The target was a carrier domain-containing protein from Pseudonocardiaceae.

Target sequence: MTTNEAVDSVADSEVATRISAYVETKAKAAVAHDTDLAEAGILTSMVAMEMVVFLESAFEISIIGRDLKMDNFRTVNTMAALVTRLRETAADA

Starting binder: DERRRIRLIKRLLRREIRRAGPRGEDFLRALDNDVDDEATLKKKFKSFMETYADKNEDAEDFKNLYEFLFA

Folding the sequences together gives this model.
Amino acid sequence: MTTNEAVDSVADSEVATRISAYVETKAKAAVAHDTDLAEAGILTSMVAMEMVVFLESAFEISIIGRDLKMDNFRTVNTMAALVTRLRETAADA
Amino acid sequence: DERRRIRLIKRLLRREIRRAGPRGEDFLRALDNDVDDEATLKKKFKSFMETYADKNEDAEDFKNLYEFLFA
């Protein structure tokens, strides 16, 4: 029942770190992984679109359909969770 | 800037509308016909959504895409 969970944690750490680095280029400042980017004034529609392009290229995923929601991009953590889920789906294919 | 914003909007619209199948082809042609204004893109996509929306679960996804792009 509880197998393979330790293996996934390394990929999640790398994912969050790469996302945070990109977000910080947009914010021009350090950003905590749980900072609400919309509340902080960082997450505009332009930034969100740039984020989709970045995430798809950096992690070789497709963010399509119902995943194109602003809520998925509100924090580094939520973007990391989205990426991890989409990478697991692609790996199972 | 505004040119980069329009280019990104068009890129995402083309991709998502292609997934809608043949009903999206007239809209895709409109995107290729020198639409360089956000207000015009917004209006044209809203018109497409109204034509498409009442018959498919993907219609809600297009409403979310509208808000993602233009909110």
């Amino acid at each position: 029942m509880t197998t393979n969970e330790a293996v996934d944690s390394v990929a999640d750490s790398e994912v969050a770190t790469r996302i945070s680095a990109y977000v910080e280029t947009k914010a021009k400042a350090a950003v905590a992984h749980d900072t609400d980017l919309a509340e902080a004034g960082i997450l505009t529609s332009m930034v969100a679109m740039e984020m989709v392009v970045f995430l798809e290229s950096a992690f070789e995923i497709s963010i399509i359909g119902r995943d194109l929601k602003m809520d998925n991009f509100r924090t580094v953590n939520t973007m990391a969770a989205l990426v991890t889920r989409l990478r697991e789906t692609a790996a199972d294919a | 800037d505004e040119r980069r914003r329009i280019r990104l909007i068009k890129r995402l619209l083309r991709r998502e509308i292609r997934r809608a199948g043949p009903r999206g082809e007239d809209f895709l042609r409109a995107l290729d016909n020198d639409v360089d204004d956000e207000a015009t893109l917004k209006k044209k996509f809203k018109s497409f959504m109204e034509t498409y929306a009442d018959k498919n679960e993907d219609a809600e996804d297009f409403k979310n895409l509208y808000e993602f792009l233009f909110a």

All structures and binding effects here were computed, not measured.

The first mutant changed binder Arg5 to Asp, Arg15 to Tyr and Phe68 to Tyr. On the target, Arg5 had touched Ser45 and Met46, Arg15 had held Glu56 and the Ile63 backbone, and Phe68 had nestled among Ala48, Met49, Val52, Leu68, Lys69, Met70 and Phe73. With these changes, the predicted grip was far looser than that of the starting design, which remained the baseline. No reliable bound structure emerged. A lost salt bridge or a hydroxyl in a greasy pocket could have been responsible.

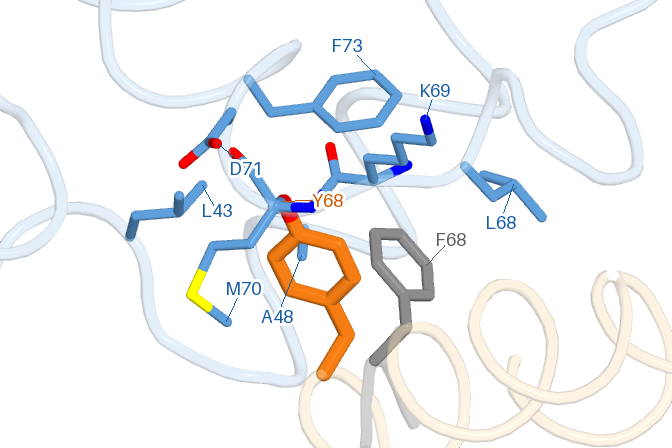
Binder Phe68 (gray) to Tyr (orange), with target residues in blue, including Ala48, Leu68, Met70 and Phe73. Dashes in these pictures mark polar contacts in a single prediction; the text goes by what most predictions agree on, which may be fewer bonds.

Next came binder Ala20 to Leu and Ala53 to Pro, at positions without lasting target contact. I'd call the pair neutral for predicted binding, and it was not kept. Neither new residue engaged the target, and small gains and losses elsewhere may have cancelled.

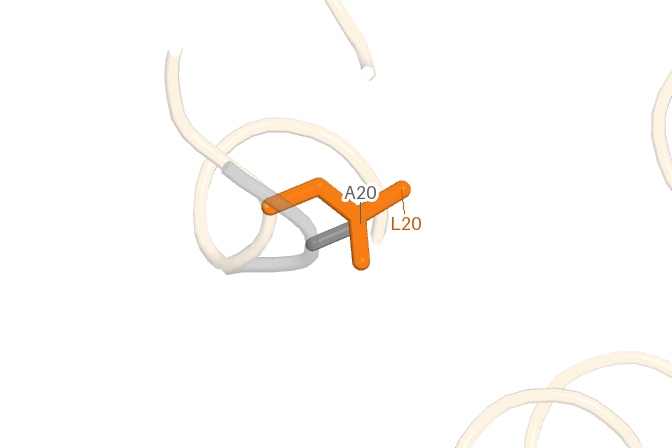
Binder Ala20 to Leu, with the old binder overlaid on the new pose and no target residue near enough to draw.

Binder Ile9 went to Leu, Leu12 to Tyr and Arg19 to Lys. The first two had rested on target Met49, the third on Ile64. Put simply, this mutant was predicted to stick less tightly than the baseline. Leu9 and Tyr12 still met target Met49, and Tyr12 added Val52 and Val53, but Lys19 only grazed the surface. The bulky ring may have displaced the first helix, since binder Arg5, Arg11 and Glu16 all lost contacts.

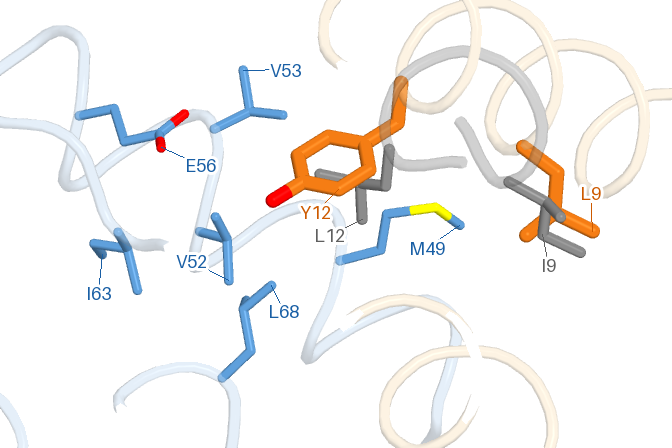
Binder Leu12 to Tyr and Ile9 to Leu, with target Met49, Val52 and Val53.

Another mutant combined binder Glu2 to Arg, Arg15 to Lys and Asp54 to Ser. Only Arg15 had engaged the target, at Glu56 and the Ile63 backbone. Once these changes were made, the modelled grip tightened, and the mutant became the baseline. Lys15 preserved both interactions and also packed against target Glu56, while binder Asp61 gained a hydrogen bond to the target's Arg66 backbone. Lysine may have fitted this site better, though the two changes outside the interface could also have contributed.

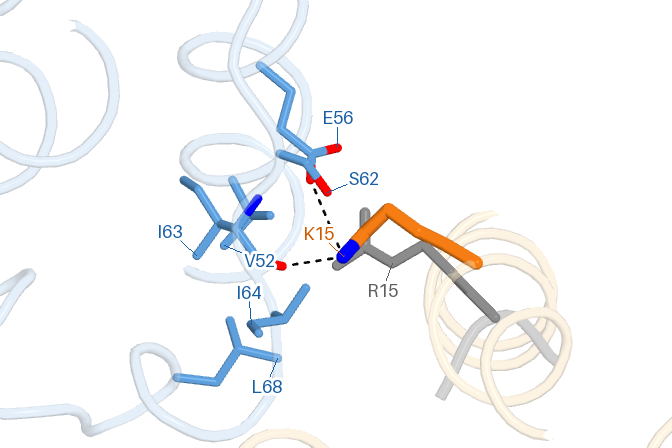
Binder Arg15 to Lys, with target Glu56, Ser62 and Ile63.

Binder Asp1 was changed to Met, Glu16 to Phe and Asn64 to Ile. Asp1 had brushed target Met46, Glu16 had lain against Ile64, and both Glu16 and Asn64 had hydrogen-bonded to the Gly65 backbone. I'd call this set a loser for predicted binding. Met1 made no lasting contact, while Phe16 and Ile64 packed around target Leu68 without the hydrogen bonds. Greasy side chains probably could not replace polar partners for that exposed backbone.

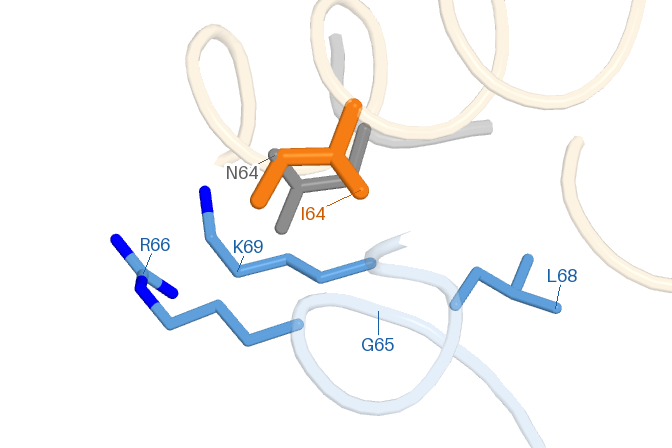
Binder Asn64 to Ile, with target Gly65, Arg66, Leu68 and Lys69.

Then came binder Arg5 to Ser, Asp61 to Glu and Leu69 to Phe. On the target, Arg5 had spanned Ser45, Met46 and Met49, Asp61 had held Arg66 by both charge and backbone, and Leu69 had touched Met49. In short, the mutant stuck less tightly than the baseline in the prediction. Phe69 kept its contact, but Ser5 hardly reached the methionines and Glu61 touched only target Gly65. Despite retaining the charge, glutamate may have been too long to pair with Arg66.

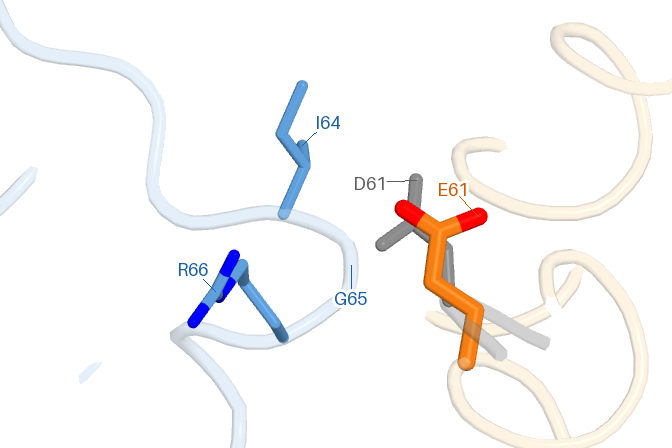
Binder Asp61 to Glu, with target Ile64, Gly65 and Arg66.

Binder Arg5 became Gln, Arg11 became Lys and Phe68 became Pro. Arg5 had covered target Ser45 and the nearby methionines, Arg11 had leaned on Val53, and Phe68 had filled the hydrophobic pocket. After these changes, the binder was expected to grip far more loosely. The model offered no trustworthy complex. Proline was a likely cause, since it cannot fill the space of a phenyl ring and tends to disrupt helices.

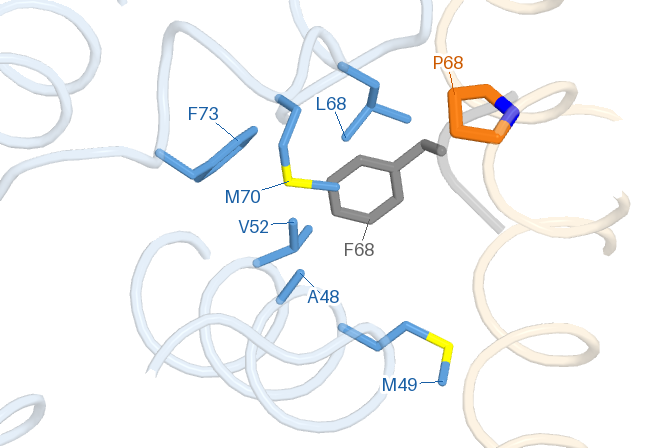
Binder Phe68 to Pro, overlaid on the earlier design's pose, with target Ala48, Met49, Val52 and Phe73.

The following mutant carried binder Arg5 to Lys, Glu16 to Gln and Leu69 to Tyr. The old residues had met the target around Ser45, at Ile64 and Gly65, and at Met49, respectively. I'd call it a heavy loser for computed binding. Lys5 and Tyr69 retained their partners, and Gln16 kept its hydrogen bond but left target Ile64. Binder Arg11, Lys15 and Arg19 also lost contacts, suggesting a shifted helix, though this hardly explained so large a drop.

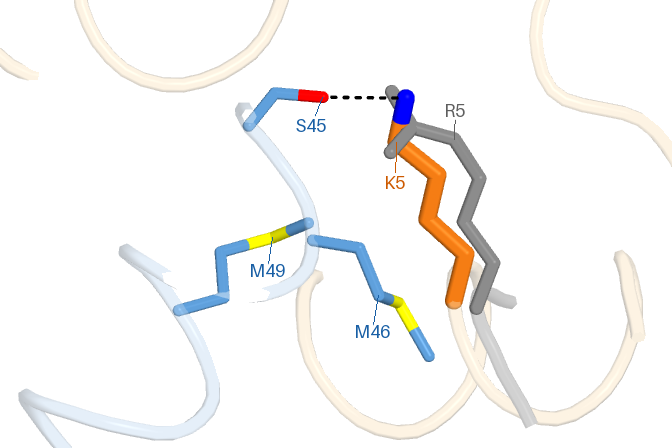
Binder Arg5 to Lys, with target Ser45, Met46 and Met49.

Binder Asp1 went to Ser, Val35 to Leu and Glu67 to Asp. Asp1 had skimmed target Met46, and the others had made no persistent contact. Put simply, the mutant was predicted to stick more tightly, and it became the baseline. Ser1 skimmed the same methionine and the interface was otherwise unchanged, so the contacts did not explain the gain.

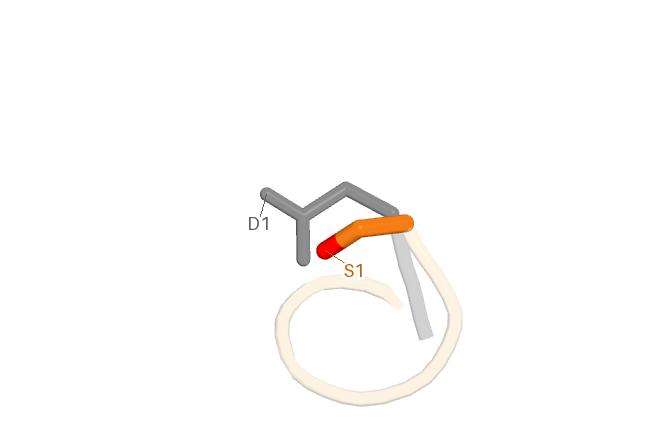
Binder Asp1 to Ser, with no target residue close enough to be shown.

Next were binder Leu8 to Ser, Glu16 to Arg and Phe68 to Tyr. Leu8 had covered target Met46 and Met49, Glu16 had met Ile64 and Gly65, and Phe68 had occupied the pocket. With these in place, the computed grip was far looser than the baseline's. Ser8 still touched both methionines, though with less greasy surface. Arg16 turned to target Glu56 and Ile63, apparently displacing binder Lys15 from that backbone. Tyr68 hydrogen-bonded to the target's Ala48 backbone but left Met49, perhaps a poor trade.

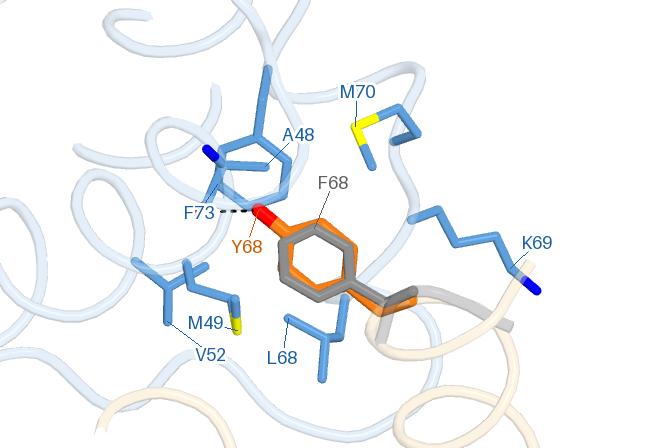
Binder Phe68 to Tyr, with target Ala48, Met49, Val52 and Phe73.

Binder Arg4 was changed to Ser, Asp61 to Tyr and Leu65 to Arg. Arg4 and Asp61 had formed salt bridges with target Glu50 and Arg66, respectively, and Leu65 had touched Leu68. I'd call the combination a large loss for predicted binding. Ser4 only grazed target Met46, while Tyr61 and Arg65 packed around Gly65. Losing both salt bridges probably mattered, as might adding a positive charge near the target's Arg66.

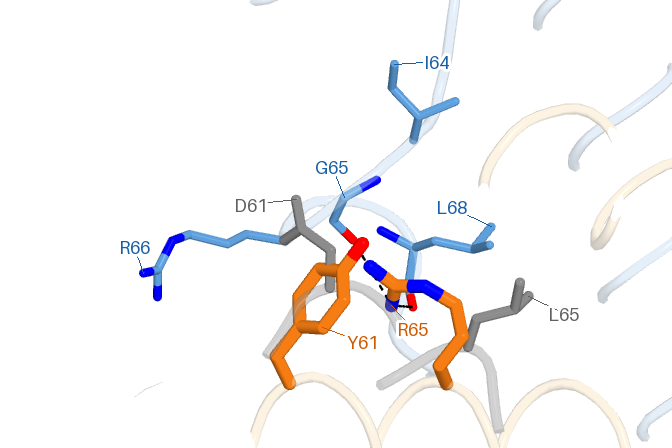
Binder Asp61 to Tyr and Leu65 to Arg, with the old binder overlaid on the new pose, beside target Gly65, Arg66 and Leu68.

Another mutant took binder Arg4 to Glu, Ile9 to Gln and Glu16 to Ala. On the target, these had engaged Glu50, Met49 and the Ile64 and Gly65 pair, respectively. Simply put, it stuck less tightly in the model. Glu4 touched target Met46 without the salt bridge, Gln9 stayed on Met49, and Ala16 lost contact. Placing an acid near target Glu50 and giving up the Gly65 hydrogen bond could both have hurt.

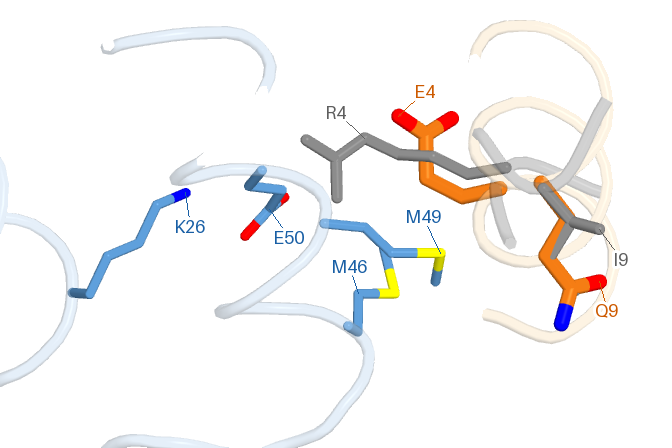
Binder Arg4 to Glu and Ile9 to Gln, with target Lys26, Met46, Met49 and Glu50.

Binder Leu8 became Tyr and Ile9 became Pro. Both had packed against target Met49, and Leu8 also against Met46. Once the pair was introduced, the predicted grip was far looser. No dependable binding arrangement was found. Proline probably distorted the first helix, and tyrosine may have crowded the methionines.

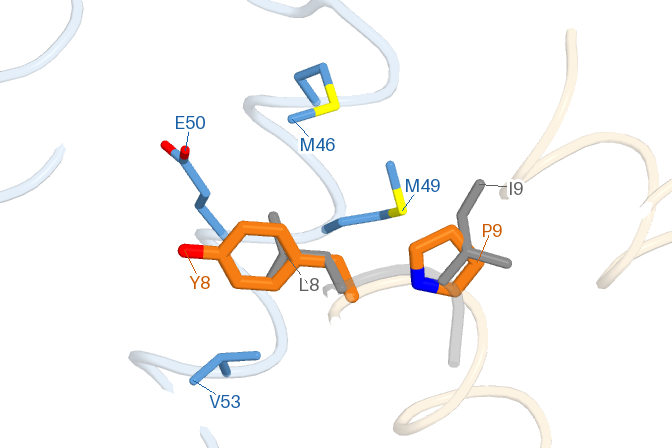
Binder Leu8 to Tyr and Ile9 to Pro, with target Met46, Met49, Glu50 and Val53.

Then came binder Arg4 to Gln and Leu12 to Gln. Arg4 had paired with target Glu50, and Leu12 had rested on Met49. I'd call these changes a loser for modelled binding. Gln4 touched only target Met46, while Gln12 left Met49 for Leu68 and a hydrogen bond to the Ile63 backbone. New polar contacts apparently did not repay the lost Glu50 salt bridge and hydrophobic packing.

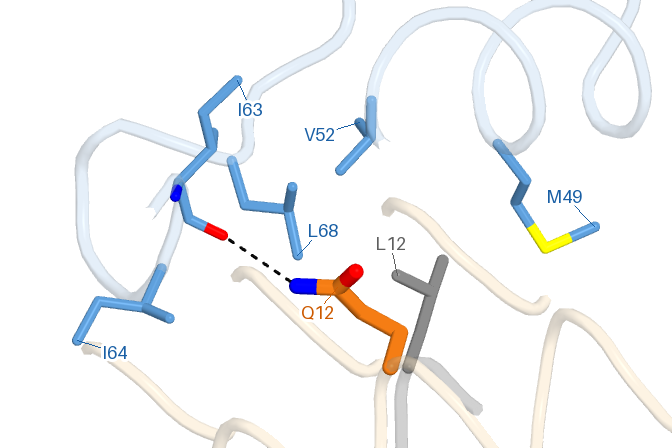
Binder Leu12 to Gln, with target Met49, Ile63 and Leu68.

Binder Arg23 went to Ala and Leu69 to Met. Arg23 had made no regular target contact, while Leu69 had lain against target Met49. Put simply, this mutant was expected to stick more tightly, and it became the baseline. Ala23 stayed clear, Met69 kept the same partner, and binder Lys15 gained a hydrogen bond to target Ser62. Flexible methionine may have settled better against Met49, though its effect was not separated from that of Ala23.

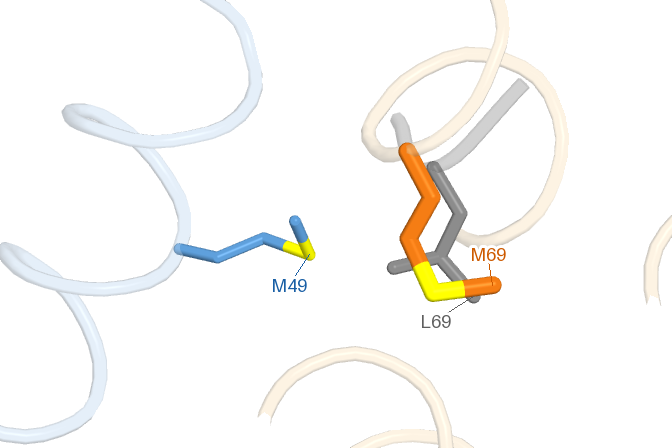
Binder Leu69 to Met, with target Met49.

The next mutant changed binder Arg5 to Met, Leu8 to Trp and Met69 back to Leu. All had touched target Met49, Arg5 and Leu8 had also covered Met46, and Arg5 had hydrogen-bonded to Ser45. With these changes, the modelled grip became far looser. Leu69 still met target Met49, Met5 lost the Ser45 bond, and Trp8 spread to Val53 and hydrogen-bonded to Glu50. The missing bond, an oversized ring or the reversal at position 69 may have outweighed the extra contact.

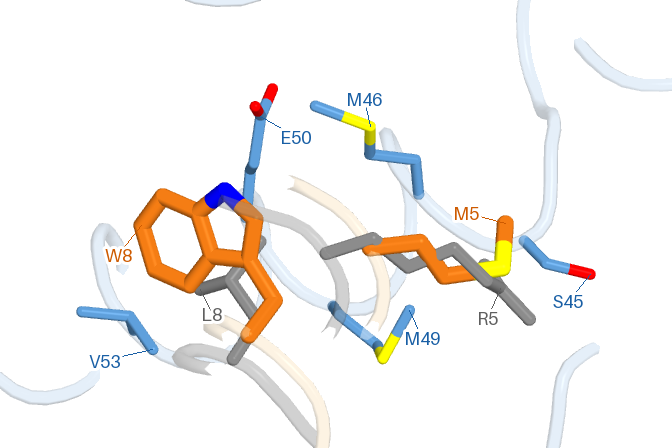
Binder Leu8 to Trp and Arg5 to Met, with target Ser45, Met46, Met49, Glu50 and Val53.

Binder Asp61 was changed to Leu and Phe68 to Ile. Asp61 had held target Arg66, and Phe68 had sat in the pocket. I'd call this pair a severe loser for predicted binding. The complex could not be modelled with confidence. Leucine could not form the salt bridge, and branched isoleucine probably made a poor substitute for a flat ring.

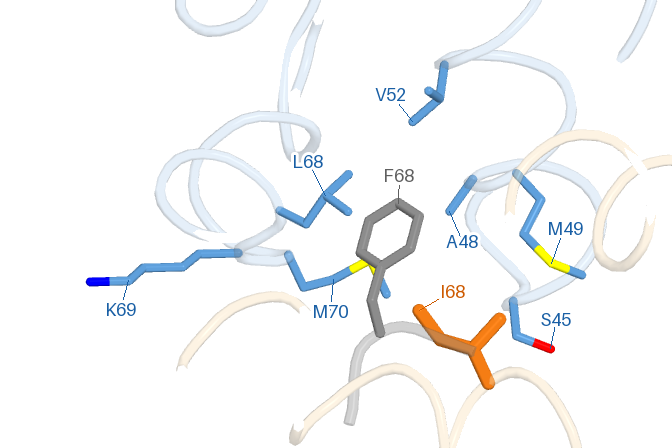
Binder Phe68 to Ile, overlaid on the earlier design's pose, with target Ala48, Met49, Val52 and Met70.

Binder Lys15 became Ser, Glu16 became Leu and Phe68 became Leu. On the target, Lys15 had bound Glu56, Ser62 and Ile63, Glu16 had met Ile64 and Gly65, and Phe68 had filled the pocket. In short, the mutant was predicted to stick far less tightly. Ser15 lost contact, Leu16 merely brushed target Ile64, and the new leucine at 68 reached only Ala48, Met49 and Phe73. Lost polar bonds and an underfilled pocket probably both contributed.

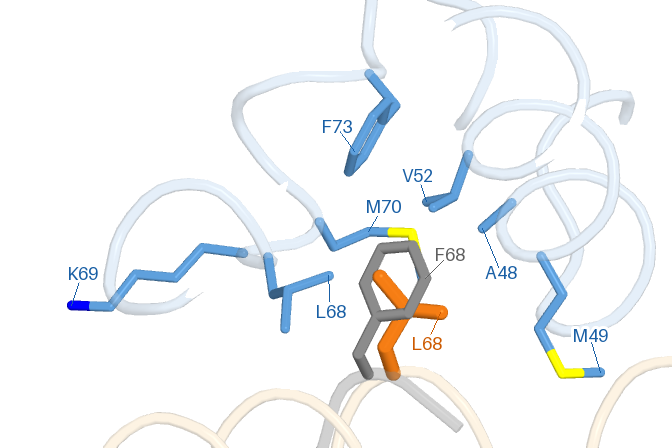
Binder Phe68 to Leu, with target Ala48, Met49, Val52, Met70 and Phe73.

The best design was the baseline reached with Arg23 to Ala and Leu69 to Met, which also carried Ser1, Arg2, Lys15, Leu35, Ser54 and Asp67. It was predicted to bind far better than the start, with a confidently modelled interface.

Final binder: SRRRRIRLIKRLLRKEIRRAGPAGEDFLRALDNDLDDEATLKKKFKSFMETYASKNEDAEDFKNLYDFMFA

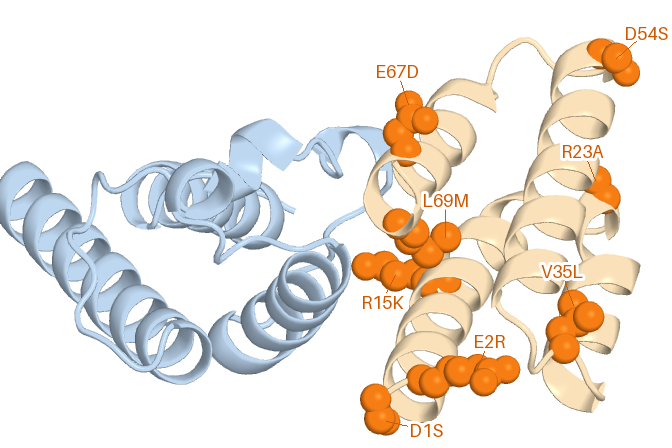
The final complex, with the target pale blue, the binder pale orange and side chains differing from the start as orange spheres.

No change was tried alone, so the preferences were inferred from combinations. The predictions favored a hydrophobic core on the binder's first and fourth helices. Binder Phe68 filled the pocket around target Ala48, Val52, Leu68, Met70 and Phe73, and every mutant replacing it fared far worse. Binder Leu8, Ile9, Leu12 and Met69 surrounded target Met49, where medium-sized nonpolar side chains did best.

Around that core, the predictions favored specific polar partners: binder Arg4 for target Glu50, Arg5 for Ser45, Lys15 for Glu56 and the Ile63 backbone, Glu16 and Asn64 for the Gly65 backbone, and the short acid Asp61 for Arg66. They argued against prolines in the contacting helices, aromatic rings around target Met49 at binder positions 8, 12 and 69, and trading salt bridges or backbone hydrogen bonds for extra greasy contact.